Tuning a nanobody against a Pseudomonas DUF6916 protein

The target is a DUF6916 domain-containing protein from Pseudomonas, or possibly one domain of it: MLDQITGEHFRQLLGTSRPLYLSDGSEIPVVIVSVVDKPNARMSATGRMPFGVELSSPAQTTFIDGPCAIELPELGRIEGIVVSRTPELGRDASHTYFDITVN

The starting nanobody, numbered sequentially rather than by an antibody scheme, is: QVQLQESGGGLVQAGGSLRLSCAASGYTSSLVFIGWYRQAPGKEREFVAAILTDPYPFYADSVKGRFTISRDNAKNTVYLQMNSLKPEDTAVYYCAAHRYESGELSTYWGQGTQVTVSS

Backbone model:
Amino acid sequence: MLDQITGEHFRQLLGTSRPLYLSDGSEIPVVIVSVVDKPNARMSATGRMPFGVELSSPAQTTFIDGPCAIELPELGRIEGIVVSRTPELGRDASHTYFDITVN
Amino acid sequence: QVQLQESGGGLVQAGGSLRLSCAASGYTSSLVFIGWYRQAPGKEREFVAAILTDPYPFYADSVKGRFTISRDNAKNTVYLQMNSLKPEDTAVYYCAAHRYESGELSTYWGQGTQVTVSS
């Protein structure tokens, strides 16, 4: 299932909100903020186009990084997606920010 | 611009109930969350509850089972039903709306409404 996800599965969700399921059984609300293809990270011409996803959450959390689950169009619940917290870097301090990198 | 108007705060005894309202007006078509934060004296503002674009409610652990968030889409109004109130729920409650547009996420805040729970 992880090998089947593409940037388009996330692009369909830009500007929408949904649960991110954490490994401890809890969940936080996230917005899909951006999806960026990373052609310079591509390891083969026949492989998946690598991409990054930026997430934002209005919730406060101690989550730093780890495998998470999220519902995607057509694929349903995808588990094992590594999500990492990133610095806010002058953005809205009431939010927390996360990155997904898929190669 | 988005404007948020809160109402329903007040003084209540422990174990009692209050219902907060937040009416959103202005340019509301790009809202992705609307919900509530609270700030007690000397503490950081903390998340309480929110409703997502797909009306899925979220709650902070400290309020689950006691608070219920709901939305009236026709009125662009969000409600927070607060039951089984405790003194530690005493805080200024802020409505917040989160807007996504053109790759940017921004937050709009209400003025706050005081909730005081006496023992």

Every structure and binding effect here is a computed prediction, a plausible guess rather than a measurement.

Q: The binder's P55 sits in CDR2 and has no lasting contact with the target. What does P55G do?

A: Predicted affinity is higher, and this mutant becomes the incumbent, the design on which further mutations are made. G55 has no lasting contact either, but the binder's framework residue F47 gains a backbone hydrogen bond to target Q60. Replacing a rigid proline with a flexible glycine may let the binder settle differently against the target.

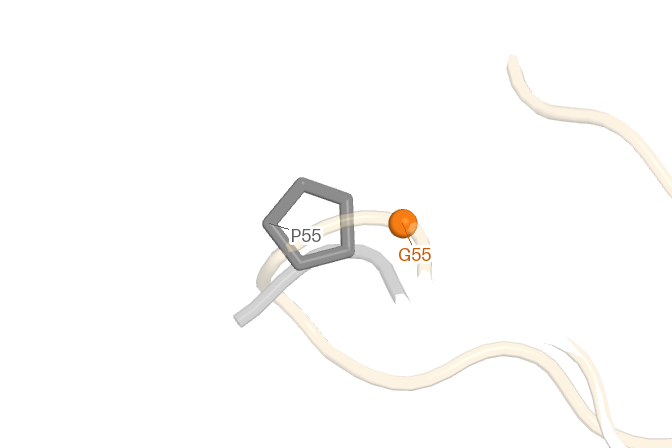
P55G, with no target residue near enough to draw; close-ups show the old side chain in gray, the new one in orange and target residues in blue. Each close-up shows one of several predicted models, with close polar atoms joined by dashes; the discussion ignores those that don't recur across predictions.

Q: Next door in CDR2, Y56 lies against target P19 and E27 and hydrogen-bonds to E27. How does Y56R fare?

A: Predicted binding is weaker, so the incumbent stays. R56 keeps only the contact with P19 and forms no salt bridge to E27, despite their opposite charges. The binder's F58 also loses target P19, and its L105 loses target V31 and V33. These losses probably account for the decline.

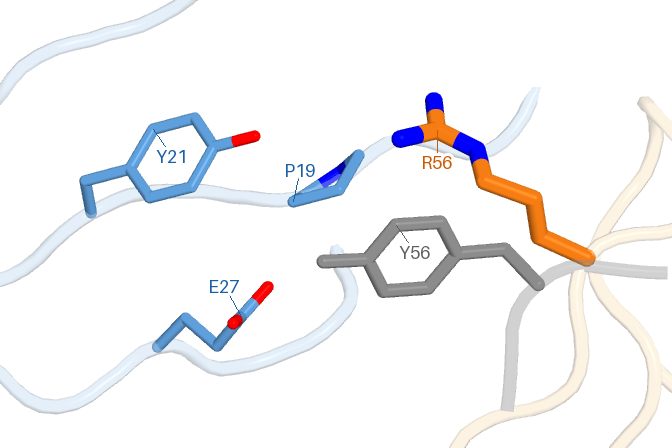
Y56R beside target P19, Y21 and E27.

Q: In CDR3, H98 rests against target P58 and H95, with a hydrogen bond to H95. What follows from H98D?

A: Computed binding goes up sharply, and H98D joins P55G in the incumbent. D98 gives up P58 but still touches and hydrogen-bonds to H95. The binder's T107 trades its hydrogen bond to target D92 for contact with H95, and its L105 loses target V31 and V33. A short carboxylate may be a better partner for the target histidine than another histidine is, though the contacts alone do not explain so large a gain.

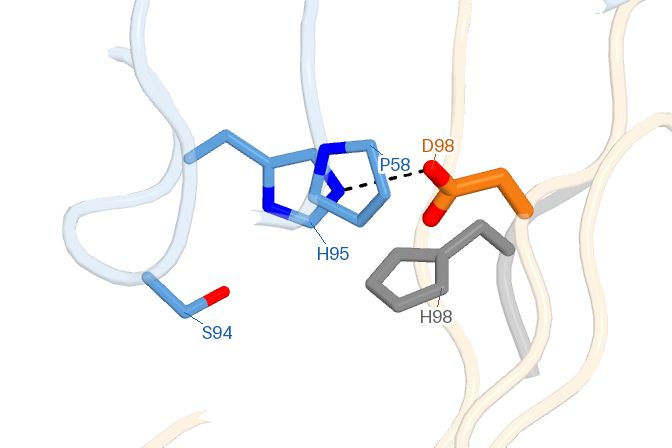
H98D with target P58, S94 and H95.

Q: T53 in CDR2 hydrogen-bonds to target S17 through both backbone and side chain. Y100 in CDR3 lies on target G15 and V33 and hydrogen-bonds to the V33 backbone. What happens with T53V/Y100K?

A: The pair is predicted to destabilize the complex greatly and is dropped. V53 merely grazes S17, and K100 retains only G15. The binder's L52 loses target P29, while its L105 picks up target V31. Losing the bonds to S17, the aromatic ring or both could be responsible, and this mutant cannot separate them.

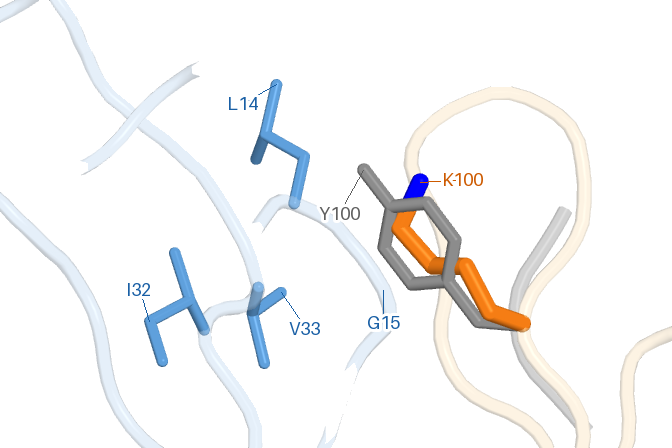
Y100K among target L14, G15, I32 and V33.

Q: F58 in CDR2 covers E27, I28 and P29 on a target strand. Does F58W change anything?

A: Predicted affinity is about the same, and F58 stays. W58 covers the same stretch. Elsewhere the binder gains a contact from W109 to target D92 but loses others, including hydrogen bonds from V32 to target S17 and from Y37 to target S94. The site seems to have room for a larger ring without rewarding it.

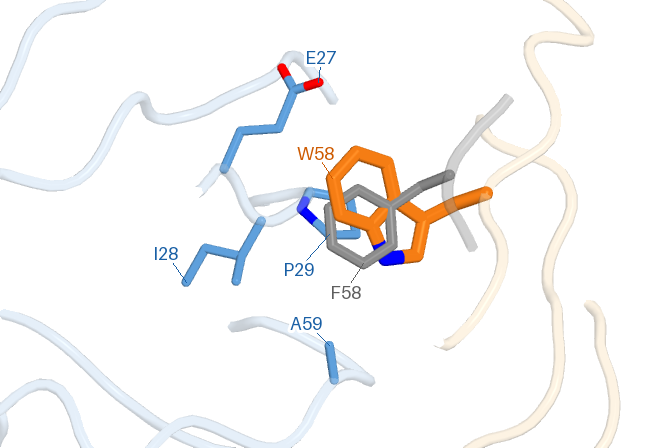
F58W against target E27, I28, P29 and A59.

Q: V32 in CDR1 touches target G15 and V31, and its backbone hydrogen-bonds to target S17. What is the effect of V32T?

A: Computed binding holds level, and the mutation is not kept. T32 preserves the backbone bond and the V31 contact, probably because threonine has nearly the shape of valine. The binder's T53 loses part of its hydrogen bonding to S17, and its L52 loses target P29, at no evident cost.

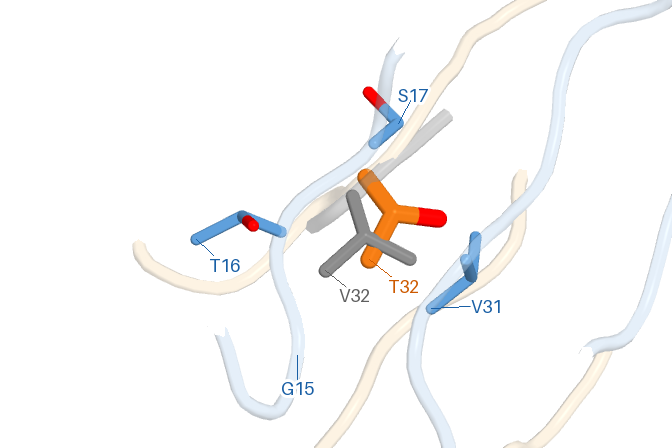
V32T near target G15, T16, S17 and V31.

Q: G103 in CDR3 only brushes target V33. How does G103S compare with the incumbent?

A: Predicted binding is essentially unchanged, so glycine remains. S103 skims target V33 and S34 without forming a hydrogen bond. The position appears too peripheral for a small added side chain to matter.

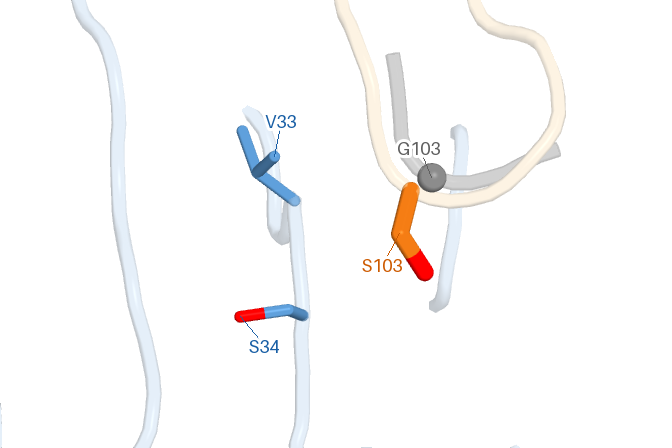
G103S next to target V33 and S34.

Q: The binder's Y100 lies on target G15 and V33 and hydrogen-bonds to the V33 backbone. What happens when Y100F removes its hydroxyl?

A: The predicted stability of the complex hardly moves, and the incumbent keeps tyrosine. F100 loses the hydrogen bond but still lies on G15 and V33. This suggests that the ring does the useful work and the hydroxyl adds little.

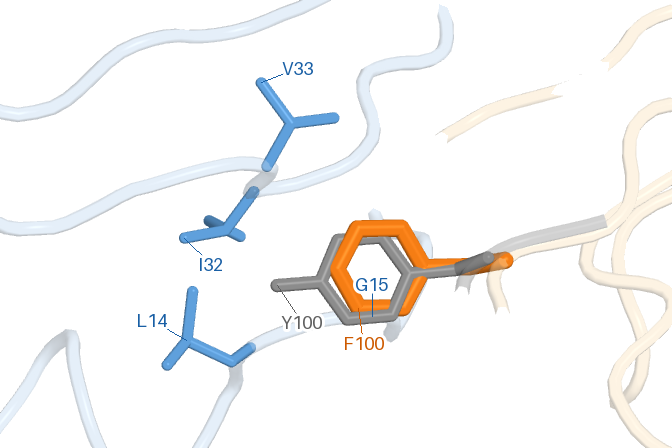
Y100F with target L14, G15, I32 and V33.

Q: The binder's T53 uses both backbone and side chain to hydrogen-bond with target S17. What comes of removing that side chain with T53G?

A: Predicted affinity stays about where it was, and the incumbent is unchanged. G53 retains the hydrogen bond made by its own backbone and loses the others. That main-chain link may be enough to hold this part of CDR2 in place.

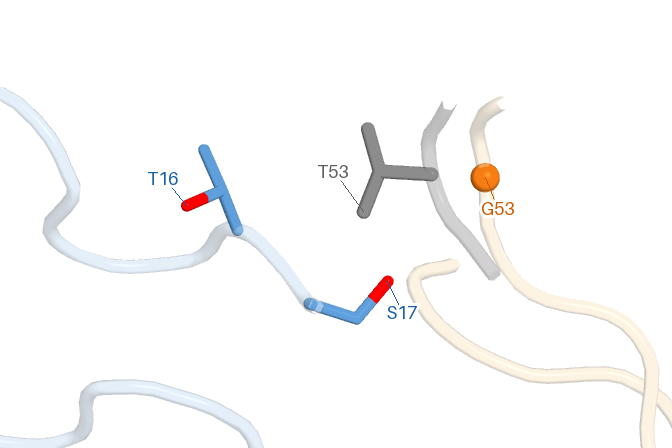
T53G beside target T16 and S17.

Q: In CDR2, T53 hydrogen-bonds to target S17, while Y56 touches target P19 and E27 and bonds to the latter. What does T53Q/Y56R do?

A: Predicted binding is stronger, and both mutations enter the incumbent alongside P55G and H98D. Q53 reproduces threonine's hydrogen bonds to S17, R56 touches only P19, and the binder's V32 loses target G15. These contacts do not explain the gain. Because Y56R alone was unfavorable, it is tempting to credit glutamine, but that comparison predates H98D and T53Q has not been tried by itself. The credit belongs to the pair.

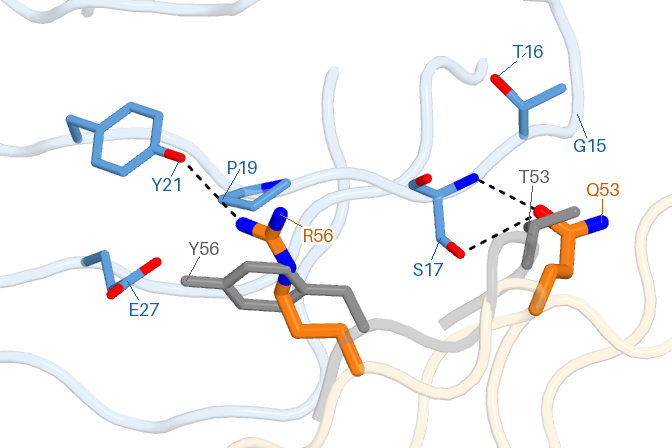
T53Q/Y56R with target G15, T16, S17, P19, Y21 and E27.

Q: In CDR3, D98 touches and hydrogen-bonds to target H95. Y100 now spans target L14, G15 and V33, still bonded to the V33 backbone. How does D98S/Y100A turn out?

A: Computed binding goes down steeply, and the mutant is set aside. S98 scarcely reaches H95, and A100 makes only glancing contact with target G15 and V31. The binder's F33 loses target S17, P29 and V30 while gaining H95, and its V32 and Q53 pick up target T16. Shortening both side chains probably removes support for CDR3, though the share of each is unknown.

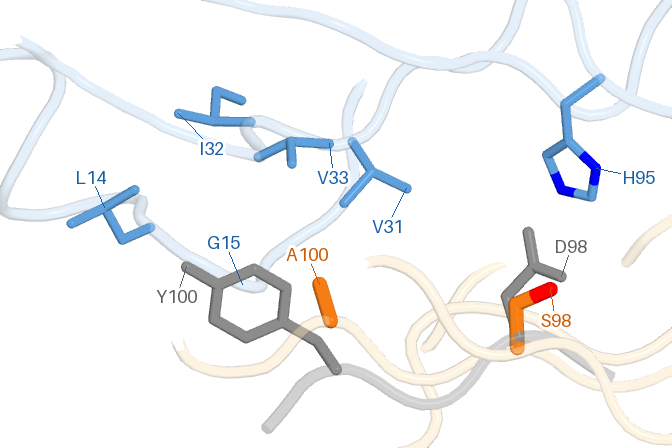
D98S/Y100A with target L14, G15, V31, I32, V33 and H95.

Q: The binder's V32 sits against target V31, with its backbone hydrogen-bonded to target S17. What does V32Y bring?

A: Predicted affinity is much lower, so valine stays. Y32 still touches V31, but its backbone bond is gone, as are all the hydrogen bonds from the binder's Q53 to S17. Since threonine was tolerated here, bulk is the likely problem: the ring may push CDR1 and CDR2 away from the target strand.

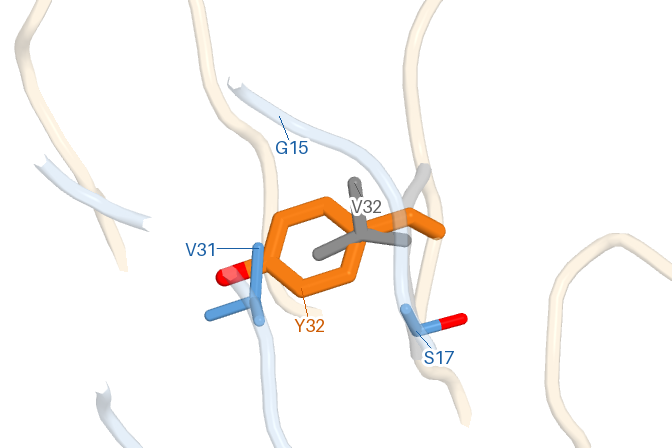
V32Y near target G15, S17 and V31.

Q: L52 in CDR2 nestles against target S17 and R18. What is the result of L52K?

A: The mutation is predicted to destabilize the complex severely and is not carried forward. The mutant cannot be placed reliably on the target, so its contacts are unknown. One plausible reading is that lysine brings a positive charge into a close-fitting spot beside the positive R18, where a nonpolar leucine sits comfortably.

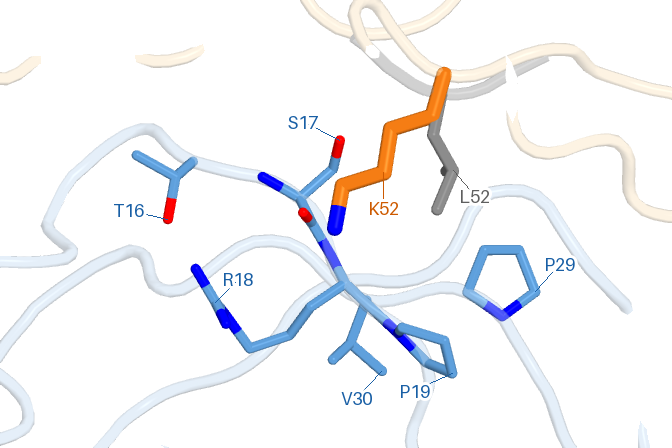
L52K laid onto the incumbent's pose, with target T16, S17, R18, P19, P29 and V30.

Q: The binder's F58 contacts target P19, E27, I28 and P29, and T107 in CDR3 leans on target H95. Where does F58M/T107V land?

A: Predicted binding is weaker, and neither mutation is kept. M58 reaches the same residues as the ring did, and V107 touches target D92 as well as H95. The binder's W109 loses a hydrogen bond to D92, its Y100 loses target L14, and its Q53 gains target T16. A flexible methionine may fit less well than a flat ring, or valine may suit its polar neighbors poorly; either could contribute.

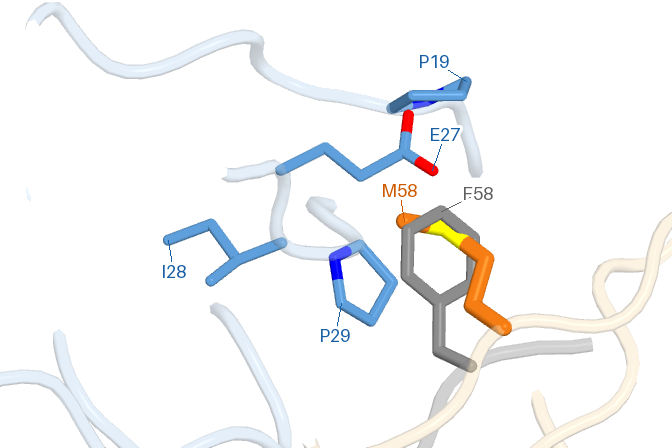
F58M against target P19, E27, I28 and P29.

Q: The binder's D98 touches and hydrogen-bonds to target H95. What happens when D98K reverses its charge?

A: Computed binding goes down a long way, and aspartate stays. K98 touches target P58 and H95 and hydrogen-bonds to target S94 and H95, and the binder's L105 and T107 gain contacts too. However, its Y37 no longer rests against P58, its F47 loses the backbone bond to target Q60, and its F33 loses target V30. The long, positive side chain may make its own contacts at the expense of the framework's fit.

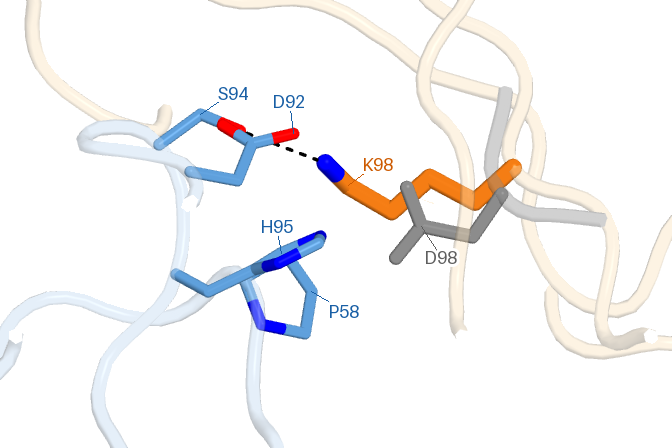
D98K with target P58, D92, S94 and H95.

Q: L105 in CDR3 makes only faint contact with target V31 and S56. What does L105V do?

A: There is no appreciable change in predicted affinity, and leucine remains. V105 is just within reach of target V31, V33 and S56, and the binder's T107 gains a hydrogen bond to target H95. Position 105 seems too loosely engaged to distinguish between these nonpolar side chains.

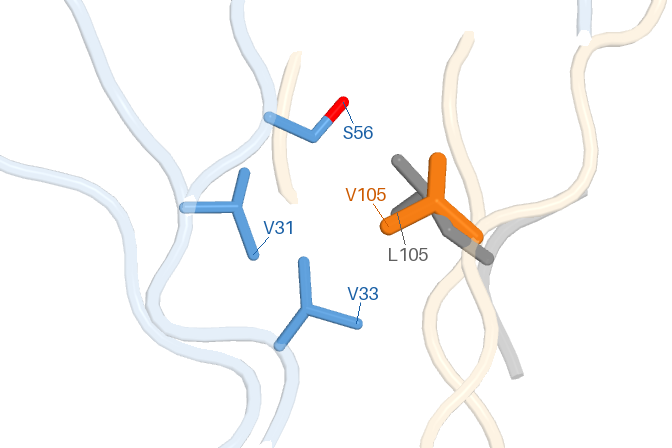
L105V near target V31, V33 and S56.

Q: The binder's Y100 lies across target L14, G15 and V33, with a hydrogen bond to the V33 backbone. How does Y100W fare?

A: Computed binding is much the same, so the incumbent stands. W100 covers the same residues without the hydrogen bond. The binder's L105 gains target V33, and its W109 loses the bond to target D92. Taken with Y100F, this suggests that the patch accepts any of these three aromatic side chains.

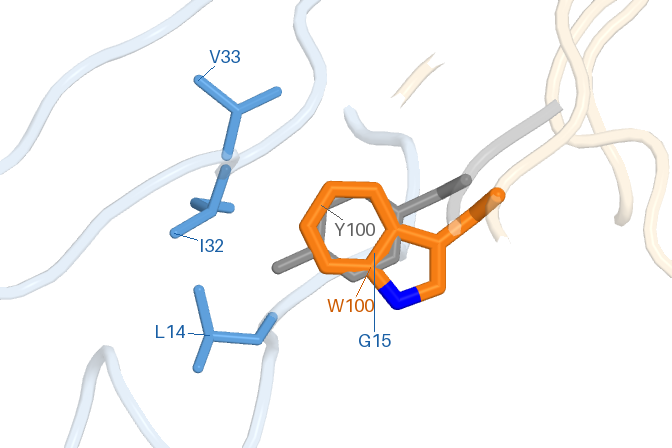
Y100W among target L14, G15, I32 and V33.

Q: In CDR2, L52 meets target S17 and R18, and F58 meets target P19, E27, I28 and P29. What follows from L52K/F58L?

A: Predicted binding is far weaker, and the incumbent is retained. No trustworthy bound arrangement emerges, so there are no contacts to interpret. L52K alone behaved the same way and is probably sufficient to explain this, which leaves the effect of F58L unknown.

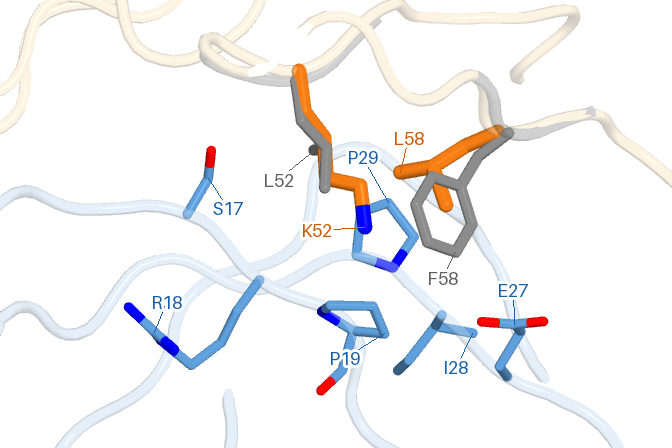
L52K/F58L laid onto the incumbent's pose, with target S17, R18, P19, E27, I28 and P29.

The best design overall is T53Q/P55G/Y56R/H98D, with a confidently modelled interface and much higher predicted affinity than the start. Its sequence is: QVQLQESGGGLVQAGGSLRLSCAASGYTSSLVFIGWYRQAPGKEREFVAAILQDGRPFYADSVKGRFTISRDNAKNTVYLQMNSLKPEDTAVYYCAADRYESGELSTYWGQGTQVTVSS

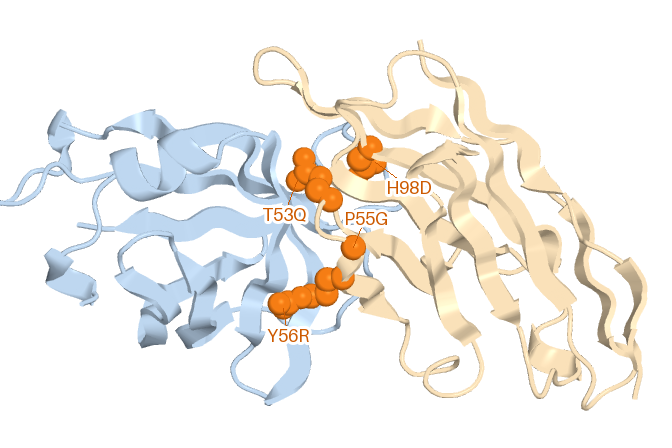
The whole final complex, with the target in pale blue, the binder in pale orange and the side chains that differ from the start as orange spheres.

The predictions favor a binder that covers the target's strands from G15 to P19 and from E27 to V33 while also holding the loops around P58 and H95. The clearest preference is for aspartate at binder position 98, facing target H95, over histidine or lysine. At binder position 100, tyrosine, phenylalanine and tryptophan serve about equally against target G15 and V33. At binder position 58, phenylalanine or tryptophan suits the stretch from target E27 to P29.

Around target S17, the predictions favor leucine at binder position 52, a compact valine or threonine at 32, and backbone hydrogen bonding from these loops to the strand. Glycine is preferred to proline at binder position 55, and Q53 and R56 are supported as a pair. The binder's F33 and its framework residues Y37, F47 and W109 also carry the modelled interface, though no mutant tests them. Its positions 103 and 105 are indifferent to the modest changes tried.

For predicted affinity, the things to avoid in the binder are lysine at 52 or 98, a residue as bulky as tyrosine at 32, and R56 introduced alone. Paired changes that remove the ring at 58 or 100 also fare poorly, although the missing ring is never isolated as the cause.